Engineer: What surface of the target does this binder cover?

Analyst: A mostly helical face of small ribosomal subunit protein uS4 from Malacoplasma penetrans, where hydrophobic side chains lie beside arginines and lysines. The binder is a three-helix minibinder of 65 residues.

Engineer: The target sequence is: MSRYLGSITKKSRRYGFSLLETEREFIKGKKRTYAPGQHGNKRVKLSGYGEQLQEKQKMMYLYGLNDRQFRRTFVIAKHMKGALTLNTFIALESRLDNLVYRMGFAPTRRAARQLVNHGHILLDGKKVTIPSCMVKLEQTIEVAPKSKDLPIVAAGASNTPCKFVDSDLKTKKGKYVRFPERDELPEGINEAYVVEWFNRLV

The starting binder is: GLTRRQQRNAMLQFLADEADEYVRRRGEGPSEELLELYRAAAEAYSDEDAPTEPIQALFDYLDRQ

This is the structural model for those sequences.
Amino acid sequence: MSRYLGSITKKSRRYGFSLLETEREFIKGKKRTYAPGQHGNKRVKLSGYGEQLQEKQKMMYLYGLNDRQFRRTFVIAKHMKGALTLNTFIALESRLDNLVYRMGFAPTRRAARQLVNHGHILLDGKKVTIPSCMVKLEQTIEVAPKSKDLPIVAAGASNTPCKFVDSDLKTKKGKYVRFPERDELPEGINEAYVVEWFNRLV
Amino acid sequence: GLTRRQQRNAMLQFLADEADEYVRRRGEGPSEELLELYRAAAEAYSDEDAPTEPIQALFDYLDRQ
Repeated sequence: MSRYLGSITKKSRRYGFSLLETEREFIKGKKRTYAPGQHGNKRVKLSGYGEQLQEKQKMMYLYGLNDRQFRRTFVIAKHMKGALTLNTFIALESRLDNLVYRMGFAPTRRAARQLVNHGHILLDGKKVTIPSCMVKLEQTIEVAPKSKDLPIVAAGASNTPCKFVDSDLKTKKGKYVRFPERDELPEGINEAYVVEWFNRLV
Repeated sequence: GLTRRQQRNAMLQFLADEADEYVRRRGEGPSEELLELYRAAAEAYSDEDAPTEPIQALFDYLDRQ
């Protein structure tokens, strides 16, 4: 089953066409340069690659993301203006689930993600159930009124909110006021290695 | 490493793969809305000066399940 994870002829026949075919027609003249599963794997055994992969895995573990979620976030970061190293962190920190955690409304990122998934979080007064939703500066995040007394929300108050959010732990309402500075972010990650892993010929 | 064109094509392939996976999970062909969002995201990614919002809009759509 896992050997069929790539886009292949069987999926195209089932759905009548492939989005890959539509994308090629739309872009015109694009050449596909690799087979499924060969995306940059040529360098997997180099020690430099191993160290870069390890650093990417550490960052994923810290933010609690699987590979697809991390790659989606990285695609956004790569398109942002500015240094890709800082932008990688900014994109990760701007996720709704992460900001719920940073504001002190949940004791862990996993708990914050559960709050979002179960409809306990409002973004600009509207329920949002997508943990990966990218929050913009000046948007307001709050725990829904019916959910403010949940024990897991109360446990979040033991975490001091970060300086890049404006959080009221009493009302469980906060605002994303600025992007973080690097010294406000995890010290144990060499994000340059993560960027290099993503940009290597693999 | 990869050339600038190769990196862009790899990212465009990733966008297509994510949309294909969404279609696969639903068991139906892509909606017109998905195709429009995909095209907008691909256009934005191809233009270094374009904003990130179309790319985010595609991902938000894919995650609404």

What are the comparisons based on?

Analyst: Structures and outcomes are computed rather than measured, with binding judged by how a structure prediction model scores each variant's interface. Each round is compared with the template, the best design so far.

Engineer: What does D20V do in the binder's first helix?

Analyst: Predicted affinity decreases sharply. Binder Asp20 only grazes target Ser7, yet with valine the binder has no reliable placement. So faint a contact does not explain the loss.

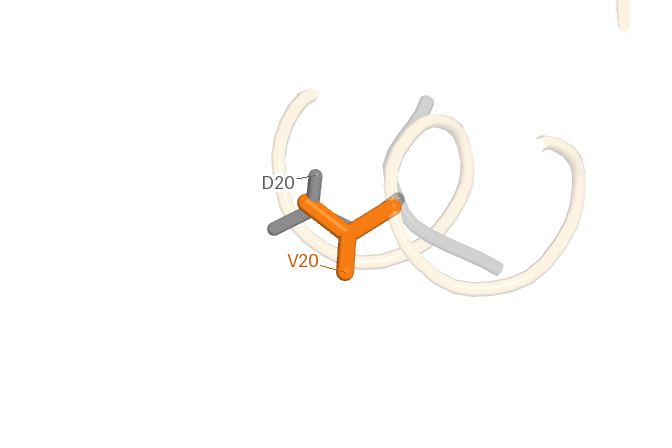
D20V, with the old side chain gray and the new one orange; target residues, blue in close-ups, are too distant to appear here. In every panel, a dashed line is a polar contact in that particular model; only those that persist from model to model count as bonds in the text.

Engineer: And A44L, in the second helix?

Analyst: It is predicted to be very damaging. Binder Ala44 hydrogen-bonds through its backbone to target His79, and the leucine variant has no dependable pose. Leucine has the same backbone, so its bulk may be what prevents that close approach.

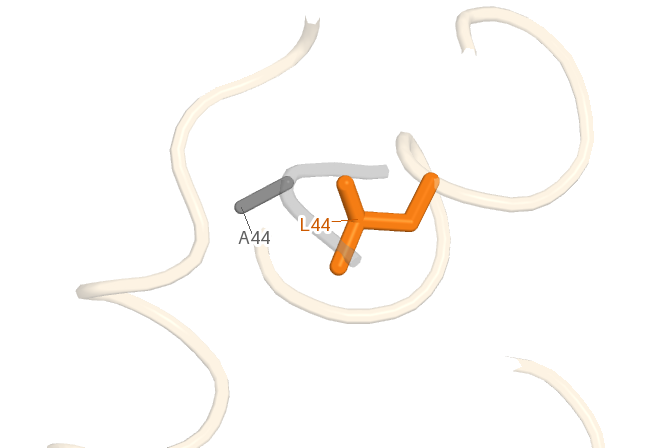
A44L, with the old binder laid onto the new pose and no target residue near enough to draw.

Engineer: How does I55H fare in the third helix?

Analyst: The variant is predicted to bind far more weakly. Binder Ile55 rests against target Ile76 and His79, while histidine leaves the docking uncertain. A polar ring probably fits this patch less well than a branched hydrocarbon.

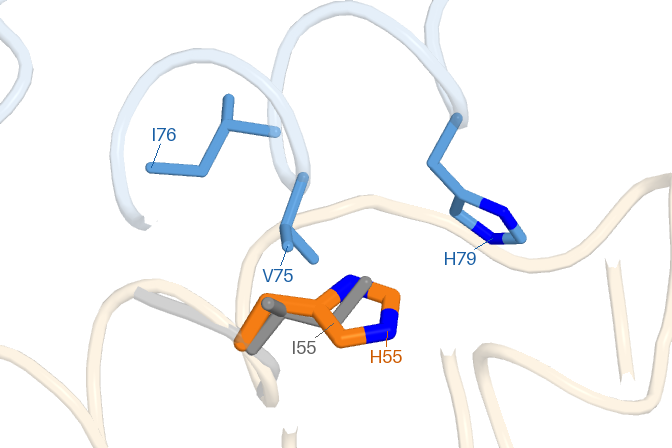
I55H, with target Val75, Ile76 and His79.

Engineer: What about L62W, further along that helix?

Analyst: It is far inferior by the score. Binder Leu62 lies against target Arg72, and with tryptophan no convincing complex emerges. Tryptophan can stack on arginine, but there may be too little room here.

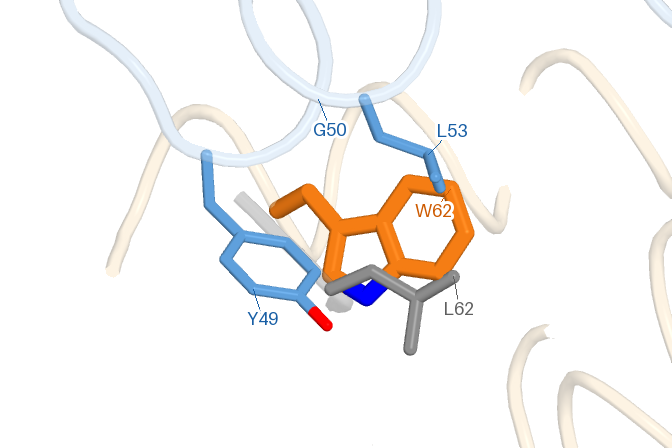
L62W, with target Tyr49, Gly50 and Leu53.

Engineer: What happens with Q56E?

Analyst: This replacement is expected to reduce affinity greatly. Binder Gln56, in the third helix, contacts target Met134, whereas the glutamate variant cannot be placed reliably. The shape hardly changes, which suggests a cost for putting a charge beside methionine or for losing the amide's hydrogen-bond donor.

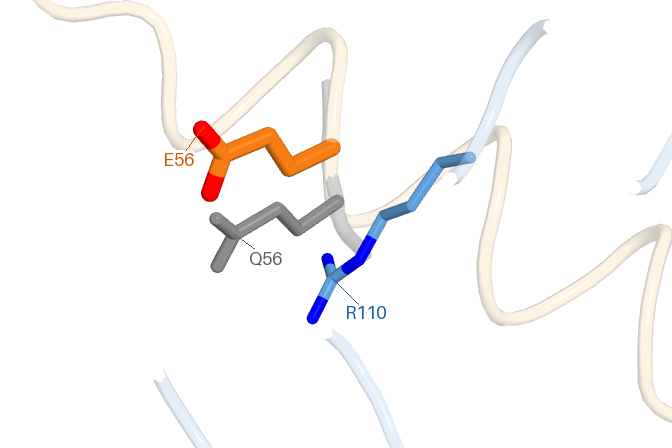
Q56E, with target Arg110.

Engineer: And the charge reversal R24E?

Analyst: Predicted affinity decreases steeply. Binder Arg24, in the first helix, has no consistent target partner, yet glutamate leaves the pose unresolved. The contacts offer no explanation. The starting design is still the template.

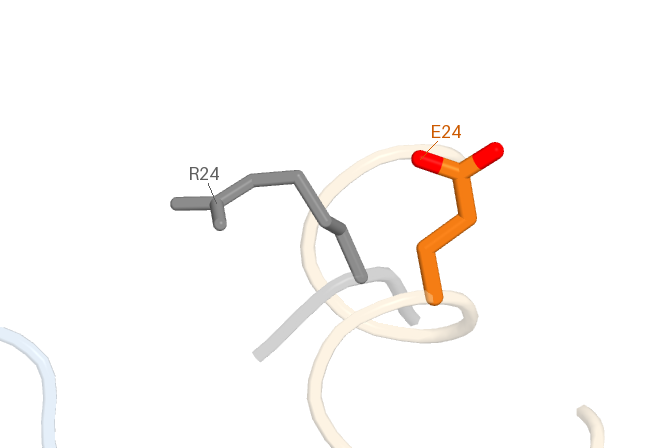
R24E, with no target residue close enough to show.

Engineer: What does Y45V do in the second helix?

Analyst: Predicted affinity increases, and this variant becomes the template. Binder Tyr45 lies against target Val75 and His79, whereas valine just brushes His79. The pose shifts: binder Ala19 and Tyr38 now meet target Ile8, and binder Phe59 leaves target Val75. Removing the large ring may let the helices settle more favorably, even at the cost of local contact.

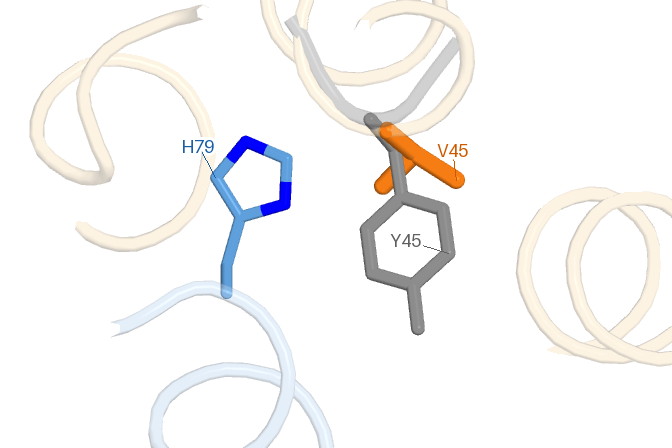
Y45V, with target His79.

Engineer: How about T52D on that template?

Analyst: It is predicted to be severely damaging. Binder Thr52, early in the third helix, sits against target His79 and Met80. With aspartate, the binder's position is uncertain. A short, charged side chain is plausibly a poor neighbor for methionine.

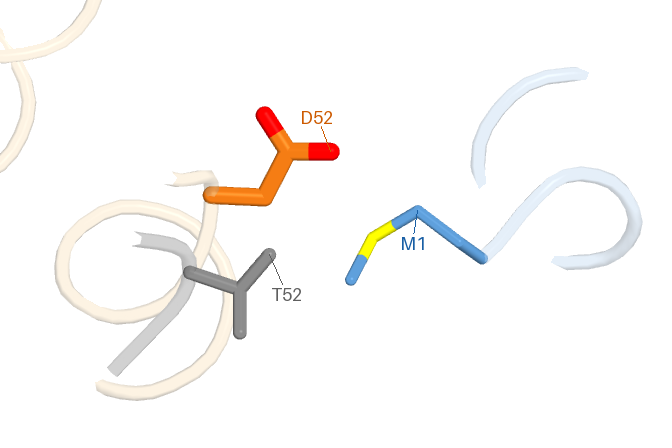
T52D, with target Met1.

Engineer: What comes of R8I in the first helix?

Analyst: It is slightly superior by the score and joins Y45V in the template. Binder Arg8 grazes target Leu19, while isoleucine has no lasting contact. The pose shifts again, with binder Leu2 gaining a backbone-to-backbone hydrogen bond to target Asn199, and binder Ala19 and Tyr38 losing target Ile8. The small benefit is probably indirect.

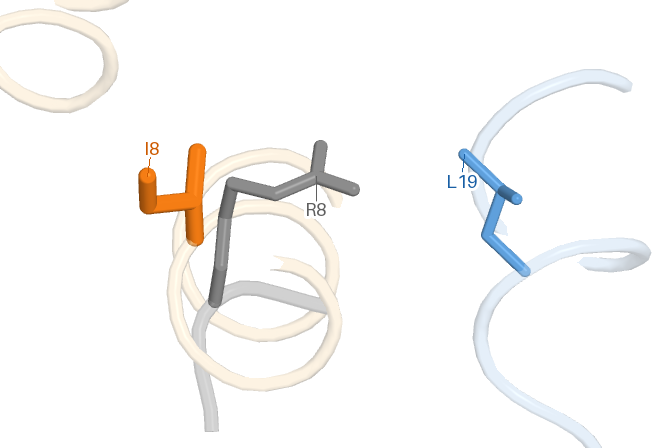
R8I, with target Leu19.

Engineer: What about Q7Y/Q13L/E21A, all in that helix?

Analyst: Together they are expected to reduce affinity substantially. In the template, binder Gln7 hydrogen-bonds to target Lys78 and touches Val202. Binder Gln13 skims target Ser12, Tyr15 and Leu20, and binder Glu21 lies against target Arg68. The variant has no trustworthy pose. Losing polar partners for the target's basic residues may matter, but no single replacement can be blamed.

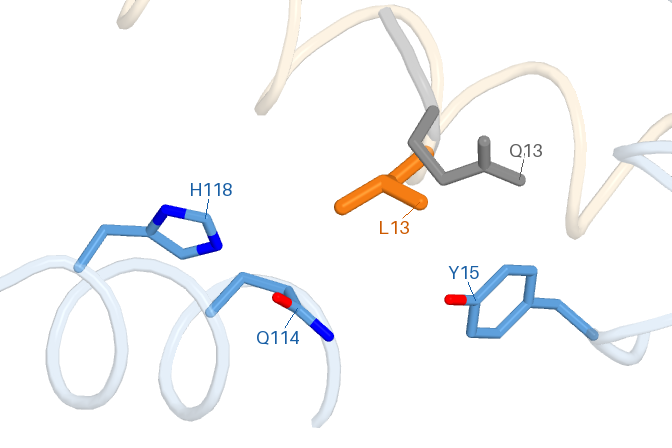
Q13L from Q7Y/Q13L/E21A, with target Tyr15, Gln114 and His118.

Engineer: And F59W in the third helix?

Analyst: That variant is predicted to bind much more weakly. Binder Phe59 nestles against target Arg72 and Ile76, and tryptophan leaves the arrangement in doubt. Both are aromatic, so the larger ring's size or shape is the likely problem.

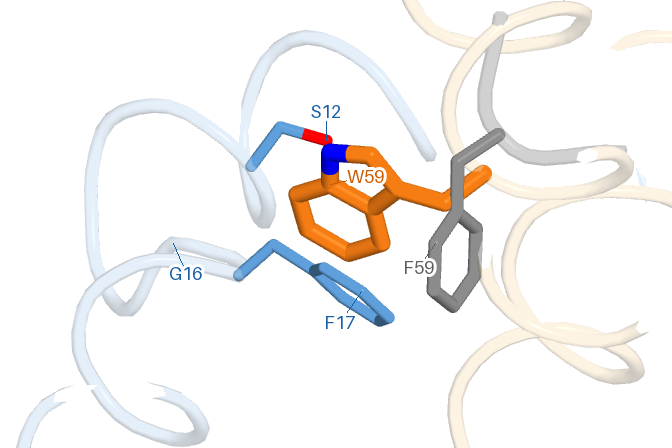
F59W, with target Ser12, Gly16 and Phe17.

Engineer: What does the neighboring D60Y do?

Analyst: It is markedly inferior by the score. Binder Asp60 lightly touches target Ile130, Ser132 and Cys133, and the tyrosine variant finds no clear docking position. A large ring might crowd that target loop, though such light contacts are thin evidence.

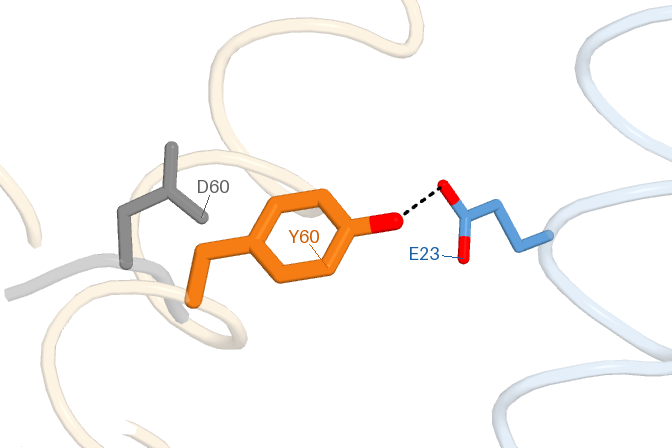
D60Y, with target Glu23.

Engineer: How does the round with E18Q/T52Y/L62Q turn out?

Analyst: The combination is predicted to be advantageous, and all three replacements enter the template. In the first helix, binder Glu18 forms salt bridges with target Arg68 and Arg72, whereas glutamine rests against Arg68 and hydrogen-bonds to Arg72. Binder Tyr52 keeps threonine's contact with target Met80 and trades His79 for Ile76. Binder Gln62 hydrogen-bonds to target Arg72, where leucine offers only packing.

Elsewhere, binder Gln7 gains a hydrogen bond to target Asn199, and binder Ile55 reaches target Val75. Binder Glu21 and Val45 lose target Arg68 and His79, respectively. Tyrosine may suit the hydrophobic patch better than aspartate, and flexible glutamine may fit beside arginine where tryptophan does not. Since the replacements arrive together, their separate contributions are unknown.

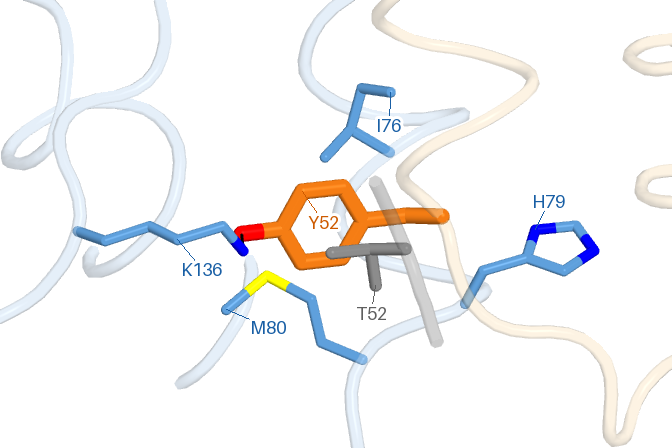
T52Y from E18Q/T52Y/L62Q, with target Ile76, His79, Met80 and Lys136.

Engineer: And S46R in the second helix?

Analyst: It is predicted to be tolerated, with essentially no change, so the template keeps serine. Neither side chain has a steady target partner. As the pose shifts, binder Leu2, Phe14 and Gln18 gain packing against target Val202, Arg68 and Arg72, respectively. Binder Met11 loses target His79 and Val202, and binder Glu53 no longer packs against target Lys136. These changes may cancel out.

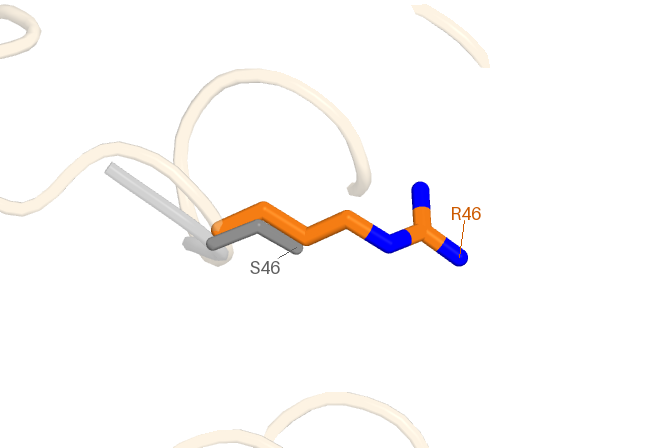
S46R, with no target residue within drawing range.

Engineer: Which design is best overall?

Analyst: The one carrying R8I/E18Q/Y45V/T52Y/L62Q. It is predicted to bind far more tightly than the start, with moderate confidence in its modelled interface.

Its sequence is: GLTRRQQINAMLQFLADQADEYVRRRGEGPSEELLELYRAAAEAVSDEDAPYEPIQALFDYQDRQ

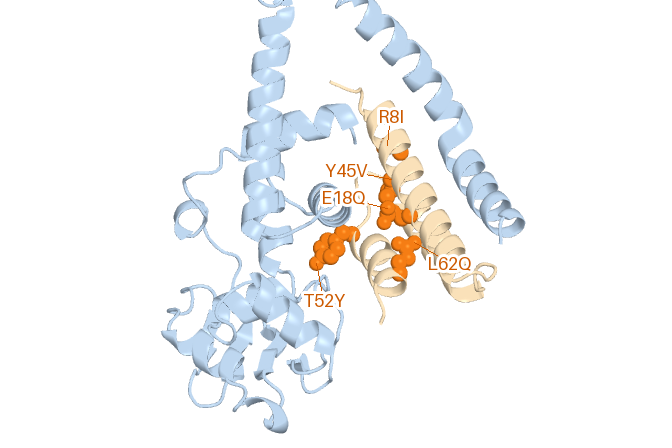
The final complex, with the target pale blue, the binder pale orange and side chains that differ from the start as orange spheres.

Engineer: So what does this target want from a binder?

Analyst: The predictions favor hydrophobic cover around target Val75, Ile76, His79 and Met80, supplied by binder Met11, Phe14, Tyr52, Ile55 and Phe59. Next to that patch, they favor polar partners for target Arg72: hydrogen bonds from binder Gln18 and Gln62, and a salt bridge from binder Asp63. Support for those two glutamines and Tyr52 applies only to the set.

Near target His79, the predictions prefer compact side chains, as in binder Ala44 and Val45, and beside target Met134 they prefer the neutral amide of binder Gln56. Binder Asp20 and Arg24 also appear worth keeping. Although they contact little or nothing at the start, they reach target Thr9 and Leu5, respectively, in the final model.

On the binder, the predictions argue against extra bulk at position 44, tryptophan at 59 or 62, tyrosine at 60, histidine at 55, and negative charge at 24, 52 or 56, even though the target surface is rich in basic residues.